Student: The target is a DUF2171 domain-containing protein from Moraxellaceae: MDLAEQLAVFAEKGNQQRIHLTDGRTLQGWIMEIREDDLLMSTGFSEKQGKDDWIPFTSIHLDQLQYWDTQQSLWAPFTIDPQ
The starting binder is this nanobody: EVQLVESGGGLVQPGGSLRLSCAASGFSLSDNYAIGWVRRAPGKGEELVARINVFFGRTSYADSVKGRFTISADISKNTAYLQMNSLRVEDTAVYYCAKSRFGFSSRLSSYDYWGQGTLVTVSS

This is the structural model for those sequences.
Amino acid sequence: MDLAEQLAVFAEKGNQQRIHLTDGRTLQGWIMEIREDDLLMSTGFSEKQGKDDWIPFTSIHLDQLQYWDTQQSLWAPFTIDPQ
Amino acid sequence: EVQLVESGGGLVQPGGSLRLSCAASGFSLSDNYAIGWVRRAPGKGEELVARINVFFGRTSYADSVKGRFTISADISKNTAYLQMNSLRVEDTAVYYCAKSRFGFSSRLSSYDYWGQGTLVTVSS
């Protein structure tokens, strides 16, 4: 229903998530925690654990959420319902 | 079906030790989920005392138990453990094993599967 709950559902999709930020960056990795207005994304898995960034929801292009679908071997879209 | 079964609770004197076990089924502890130990004591509410994510190699502890409790996992047995040392009367509680929806959440509301609980009583 609300944005945080929908992003929590997104965080459970696939092996990895991909998000596109309003500053032009693309982050790919794992969402580790959802808070009221931001989420924790871990991206440095292959080098060191704990390359974590807190990402405000307002900095995310919510129409460009993707997750890795291991069964289909593709990045699948995830749709947020506008509130 | 996700299931979590705790064991290892009991009566112990202050300063003693116990090891709790949490046997998991329906998912692998090596997947990107956190396993947490939560305790409930009368008048104190719920406290997430320890959590582990084996996939990322992360652990975290509440300040109330740092240095005394150690969370670990044995992937071959799909079992998490809580080693509790230097036990105090205030550690008396029912201890639950819980699985998070996310990889390392600190929020209790993110833990959606819980075991039945195992009672730890610390008393002289």
Where do they meet?

Tutor: Numbering each chain sequentially, without an antibody scheme, the binder's CDR2 lies against target Trp30, Met32, Ser42 and Asp52, all on strands. CDR3 follows the target strand from Met32 to Ile34 and reaches a helix bearing Glu5, Ala8, Ala11 and Glu12. Every effect is judged from a predicted interface, so structures and outcomes alike are computed, not measured. Each variant is built on, and compared with, the best design so far, called the baseline.

Student: What does p.Ser106Tyr do in CDR3?

Tutor: Binder Ser106 hydrogen-bonds to target Glu33. The mutation is predicted to impair binding, and no reliable pose emerges. Tyrosine keeps a hydroxyl but holds it much farther out, perhaps too far for that bond.

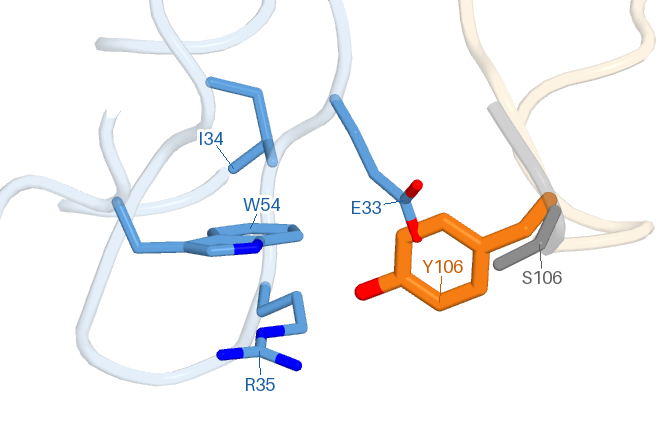
p.Ser106Tyr is overlaid near target Glu33, Ile34 and Arg35, with the old side chain gray, the new one orange and target residues blue. Only one of the repeated predictions is pictured each time, with dashes for its possible hydrogen bonds; the text follows the consensus of the predictions, so the two can differ.

Student: And p.Arg51Pro + p.Phe56Tyr in CDR2?

Tutor: Binder Arg51 only grazes target Glu33, while Phe56 rests against target Trp30, Met32 and Ser42. This variant underperforms in silico, and its placement is uncertain. Proline might distort the backbone, or the added hydroxyl might suit the mostly nonpolar patch poorly.

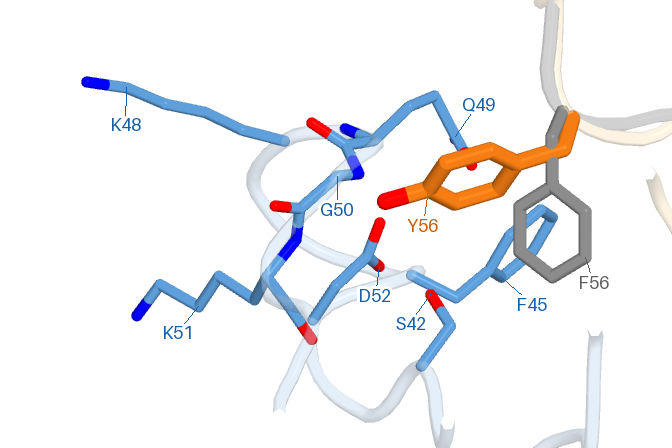
p.Phe56Tyr is superimposed beside target Ser42, Phe45 and Asp52.

Student: How about p.Arg101Tyr?

Tutor: Binder Arg101 forms salt bridges with Glu5 and Glu12 on the target helix and also leans on Glu12. With tyrosine, the modelled interaction gets weaker. There is no dependable pose to inspect, but a neutral ring probably cannot replace a positive charge between two carboxylates.

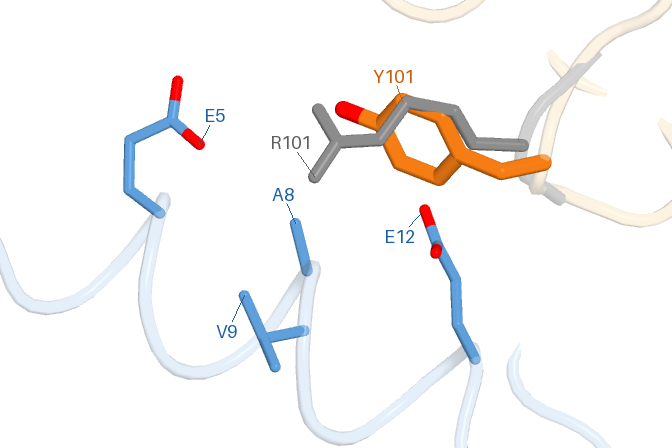
p.Arg101Tyr is overlaid by target Glu5, Ala8 and Glu12.

Student: What happens with p.Phe55Arg + p.Phe56Leu?

Tutor: Both binder rings touch target Trp30, and Phe56 also reaches target Met32 and Ser42. Together the mutations are predicted to impair binding, leaving the pose unresolved. A charge beside the tryptophan could be unfavorable, though this pair alone cannot assign blame.

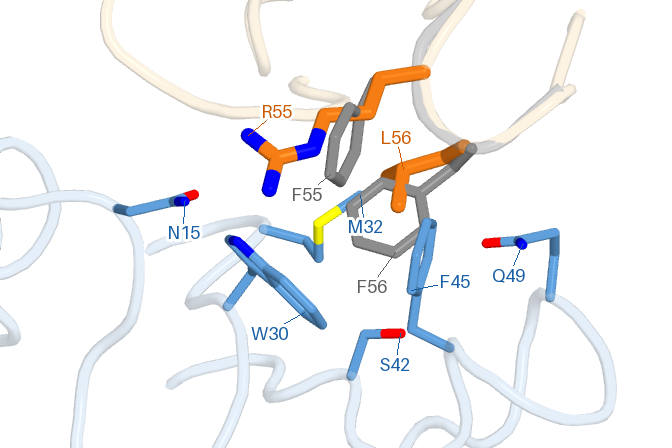
p.Phe55Arg + p.Phe56Leu is superimposed near target Trp30, Met32 and Ser42.

Student: And p.Arg58Tyr + p.Phe102Trp?

Tutor: Binder Arg58 makes a salt bridge with target Asp52, and binder Phe102 nestles among target Ala8, Ala11 and Ile34. The modelled interaction weakens, with no trustworthy placement. The charge pair can no longer form, and tryptophan may be too large for the space between helix and strand.

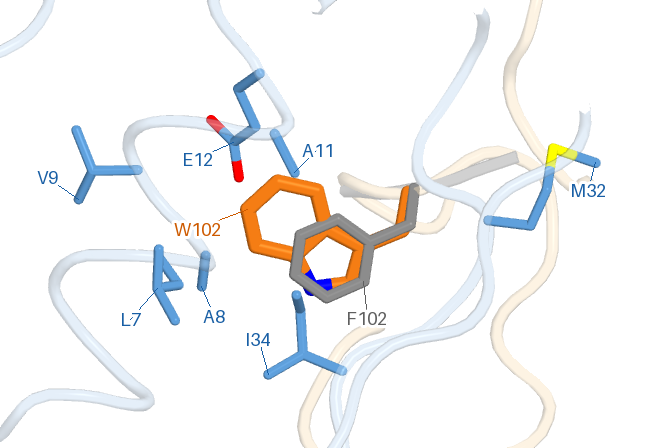
p.Phe102Trp is overlaid among target Ala8, Ala11 and Ile34.

Student: What does p.Arg58Tyr do alone?

Tutor: Here only the binder's partner for target Asp52 changes. The variant underperforms in silico and again has no settled pose. That suggests the salt bridge matters, and it leaves the effect of tryptophan at binder position 102 unknown.

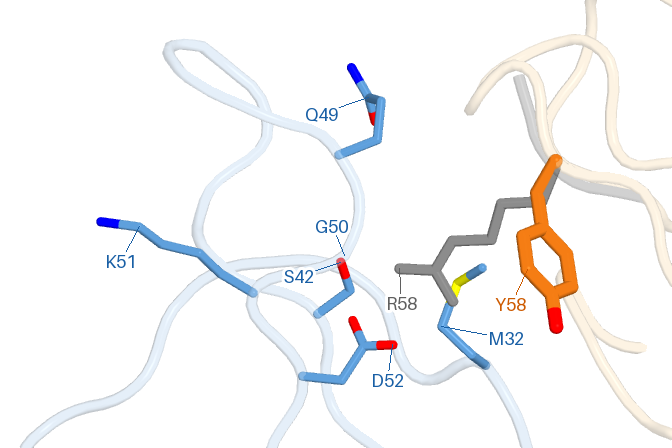
p.Arg58Tyr is superimposed beside target Met32, Ser42 and Asp52.

Student: What about p.Gly103Ala?

Tutor: Binder Gly103 lightly brushes target Ile31 and Met32. Adding a methyl group is predicted to impair binding, and the binder cannot be placed with confidence. Such faint contacts explain little; the loop may need glycine's small size or backbone freedom.

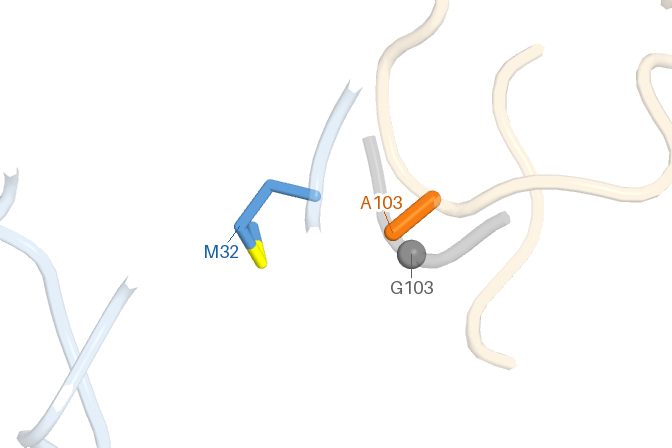
p.Gly103Ala is shown with target Met32.

Student: How does p.Phe55Leu + p.Phe56Leu fare?

Tutor: These are the binder rings on target Trp30, with Phe56 also on target Met32 and Ser42. The variant outperforms the starting design in silico and becomes the baseline. Both leucines touch Trp30, Leu56 keeps Met32, and binder Asn32 gains a hydrogen bond to the backbone of target Ile31. Smaller nonpolar side chains may let the binder settle closer. The earlier Arg55 and Leu56 variant differs only at position 55, so leucine is favored over arginine there.

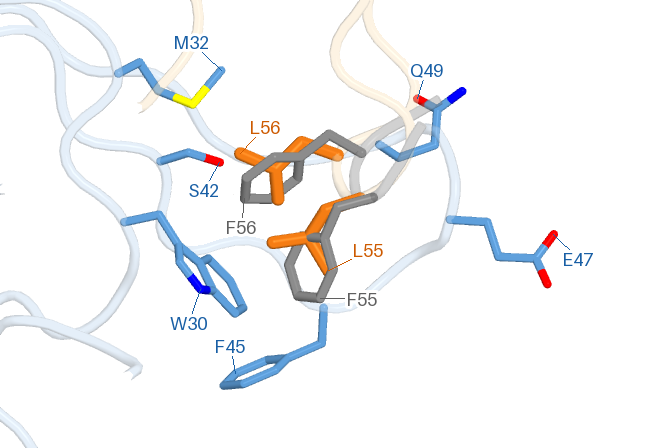
p.Phe55Leu + p.Phe56Leu appears with target Trp30, Met32 and Phe45.

Student: From that baseline, what does p.Leu56Phe + p.Phe104Leu do?

Tutor: Binder Leu56 touches target Trp30 and Met32. Binder Phe104 lies against that methionine, and their backbones share a hydrogen bond. The modelled interaction gets weaker. In a changed pose, Phe56 has no lasting contact, while Leu104 still touches Met32 but bonds to the backbone of target Ile34 instead. The shifted pairing may fit less well, and either mutation could cause it.

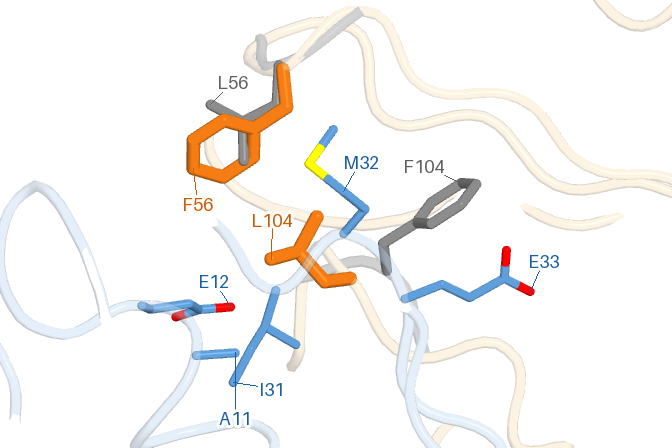
p.Leu56Phe + p.Phe104Leu is shown near target Ile31, Met32 and Glu33, with the old binder laid onto the new pose.

Student: And p.Arg58Tyr with both leucines present?

Tutor: Binder Arg58 now hydrogen-bonds to target Ser42 as well as pairing with Asp52. Replacing it is predicted to impair binding severely, and no credible pose remains. Tyrosine presumably cannot fill both polar roles.

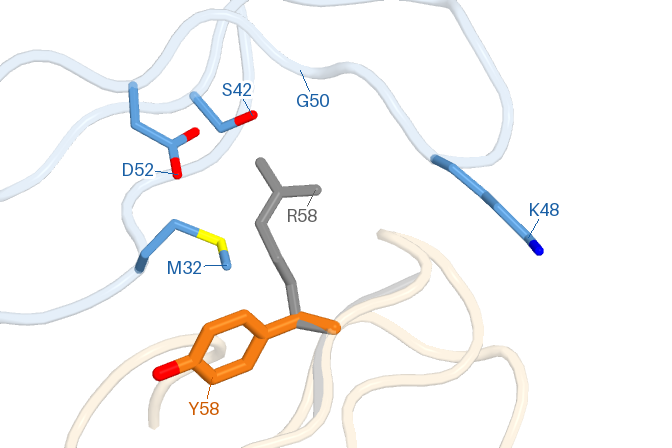
p.Arg58Tyr is overlaid near target Ser42, Lys48 and Asp52.

Student: What comes of p.Arg101Asn + p.Gly103Val?

Tutor: Binder Arg101 bridges target Glu5 and Glu12, while Gly103 skims target Ile31 and Met32. This pair underperforms in silico. The pose shifts: Asn101 hardly reaches target Glu12, and Val103 rests on that glutamate and makes a backbone hydrogen bond to it. These contacts apparently do not make up for the salt bridges.

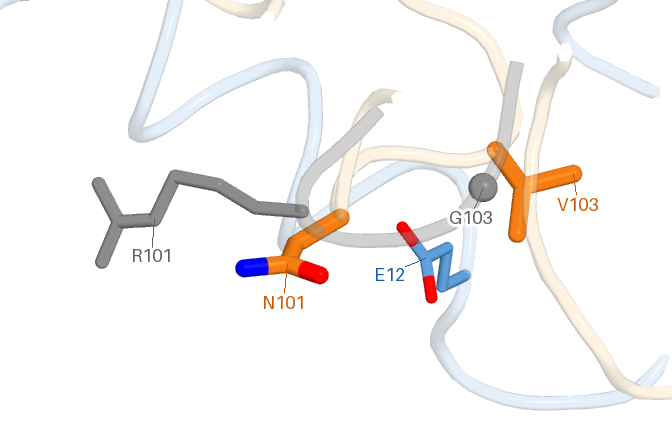
p.Arg101Asn + p.Gly103Val is shown by target Glu12, with the old binder laid onto the new pose.

Student: And p.Arg101His + p.Ser105Gly?

Tutor: The arginine holds the same two target glutamates, and binder Ser105 sits against target Glu33. The modelled interaction becomes much weaker, without a reliable pose. Histidine is shorter than arginine and mostly neutral, and glycine may loosen the loop, so both could contribute.

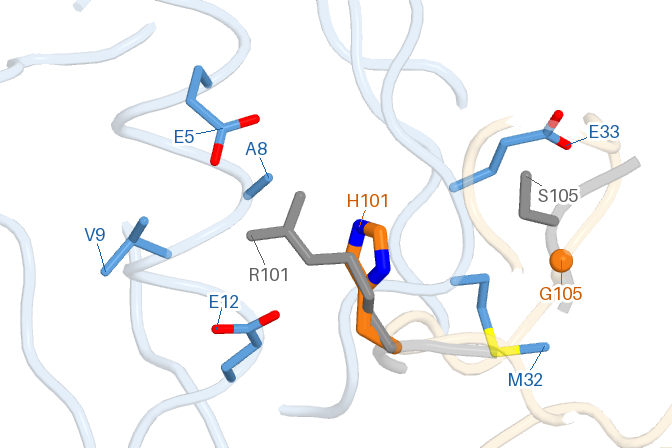
p.Arg101His + p.Ser105Gly is superimposed near target Glu5, Glu12 and Glu33.

Student: What does p.Leu55Glu do?

Tutor: Binder Leu55 lies against target Trp30. The variant underperforms by a wide margin in silico, and its position on the target is unclear. Since arginine also trails leucine here, the likely lesson is that this contact suits a nonpolar side chain better than either charge.

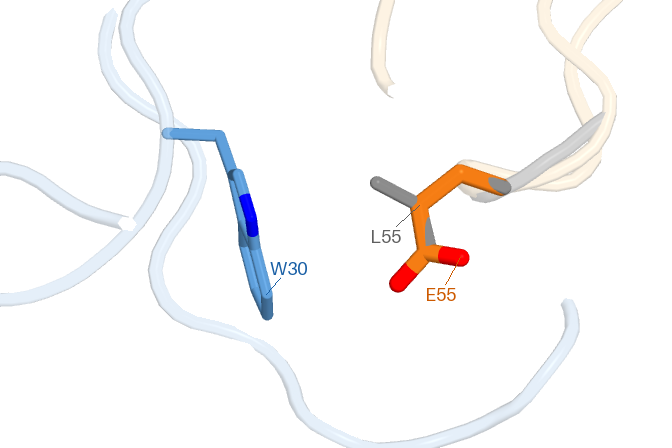
p.Leu55Glu is overlaid beside target Trp30.

Student: How about p.Tyr33Ala + p.Asp112Ala?

Tutor: Binder Tyr33, in CDR1, has no consistent target contact, while Asp112, in CDR3, puts a negative charge near target Glu12. The pair is predicted to improve binding and joins the baseline. Neither alanine makes a steady contact. Binder Arg58 now touches target Met32, while Phe104 loses its packing there. Relief of charge repulsion is a plausible reason, but neither mutation is tested alone.

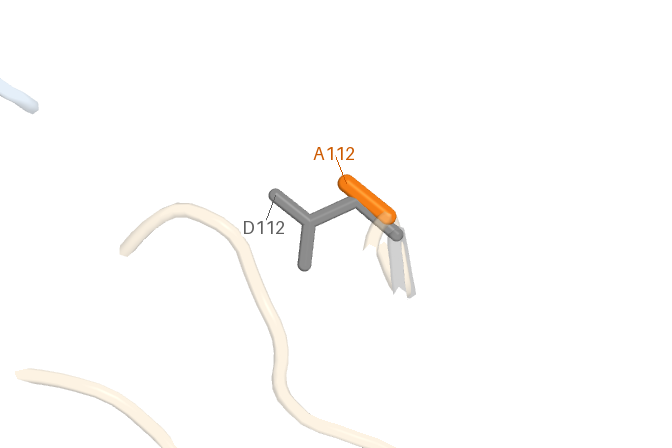
p.Asp112Ala is shown, with no target residue close enough to draw.

Student: And p.Asn53His?

Tutor: Binder Asn53, in CDR2, only just reaches target Met32. The modelled interaction gets stronger, so this mutation is carried forward. His53 packs against the methionine, and binder Arg58 gives up that contact. The flat ring probably offers the methionine a broader surface than the small amide does.

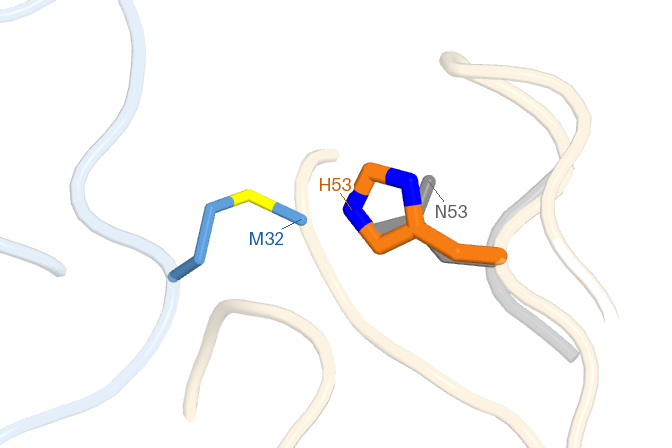
p.Asn53His appears beside target Met32.

Student: What happens with p.Ser105Tyr + p.Arg107Tyr?

Tutor: Binder Ser105 rests on target Glu33, and Arg107 grazes target Glu33, Ile34 and Arg35. The variant underperforms the baseline in silico. Tyr105 keeps the Glu33 contact and adds a hydrogen bond to the backbone of target Ile34, while Tyr107 brushes both residues. The contacts do not explain the decline, though losing a positive charge near an acidic surface might.

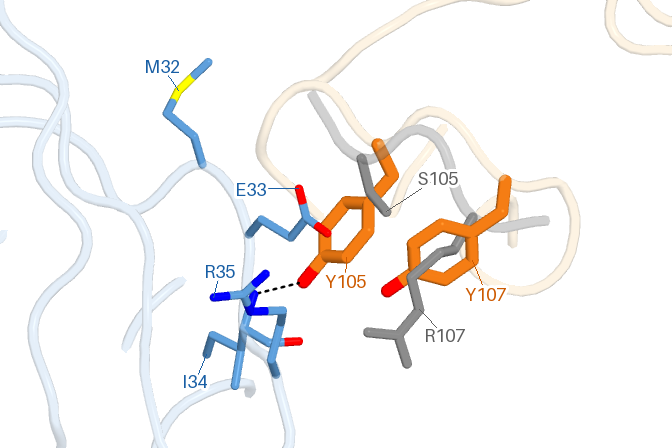
p.Ser105Tyr + p.Arg107Tyr is shown with target Glu33, Ile34 and Arg35.

Student: What about p.Asn32Phe in CDR1?

Tutor: Binder Asn32 touches target Trp30 and hydrogen-bonds to the backbone of target Ile31. The mutation is predicted to impair binding greatly. Phe32 lies on target Asn15 and Trp30, but its ring cannot make that bond. Binder His53 and Leu55 lose their packing on target Met32 and Trp30, respectively, although binder Arg58 and Phe104 gain packing on Met32 and Ser105 pairs with its backbone. The bulky ring seems to sacrifice a polar anchor and displace its neighbors.

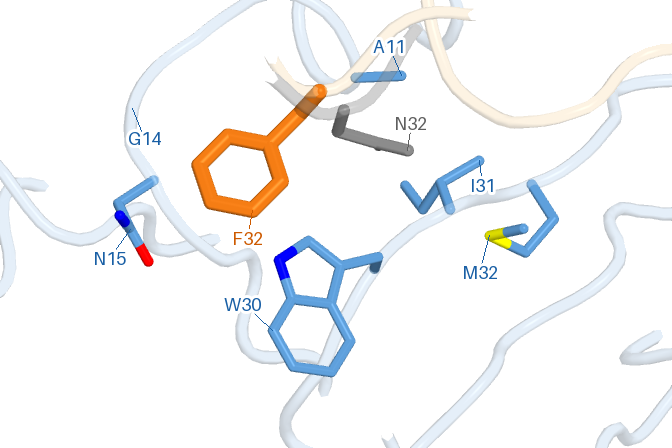
p.Asn32Phe appears with target Asn15, Trp30 and Ile31.

Student: And p.His53Asn + p.Ser105Phe?

Tutor: Binder His53 covers target Met32, and Ser105 sits against target Glu33. The modelled interaction gets far weaker, with no convincing pose. The reversion undoes an earlier gain, and a nonpolar ring beside the glutamate may add to the cost.

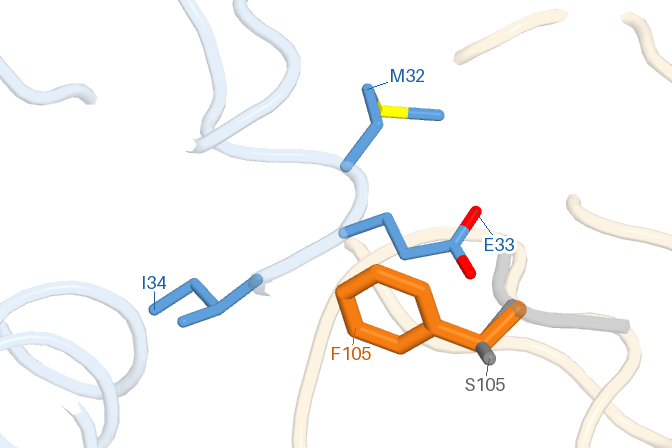
p.Ser105Phe is superimposed near target Met32, Glu33 and Ile34.

Student: Which design comes out best overall?

Tutor: The one carrying p.Tyr33Ala + p.Asn53His + p.Phe55Leu + p.Phe56Leu + p.Asp112Ala. It far outperforms the starting nanobody in silico, and its interface is predicted with confidence.
Its sequence is: EVQLVESGGGLVQPGGSLRLSCAASGFSLSDNAAIGWVRRAPGKGEELVARIHVLLGRTSYADSVKGRFTISADISKNTAYLQMNSLRVEDTAVYYCAKSRFGFSSRLSSYAYWGQGTLVTVSS

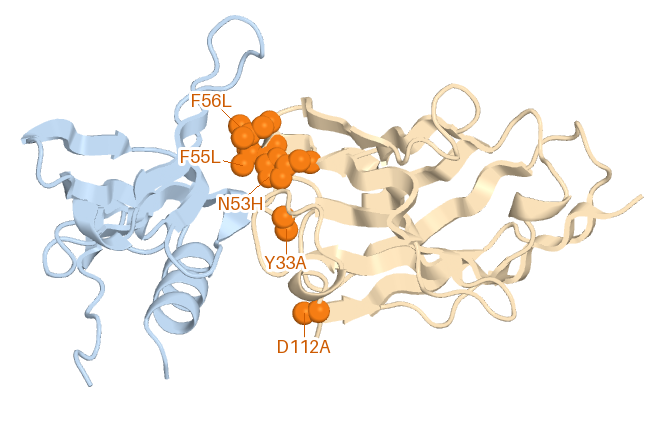
The whole final complex shows the target in pale blue and the binder in pale orange, with side chains that differ from the start as orange spheres.

Student: So what does this target want from a binder?

Tutor: The predictions favor compact packing flanked by positive charges. In the middle, binder Leu55 and Leu56 cover target Trp30, Leu56 also reaches target Met32 and Phe45, and His53 sets a ring on Met32. Binder Phe102 fills the space between the target's helix and strand. On either side, binder Arg58 engages target Ser42 and Asp52, and Arg101 pairs with target Glu5 and Glu12. The target's backbone matters too, taking hydrogen bonds from binder Asn32 at Ile31 and from the Phe104 backbone at Met32.

On the binder, the predictions argue against replacing either of those arginines, putting a charge at position 55, enlarging Gly103, or placing a large aromatic ring at 32 or 106. More tentatively, because the evidence comes from paired mutations, they favor keeping serine at binder position 105 and avoiding a negative charge at 112, near target Glu12.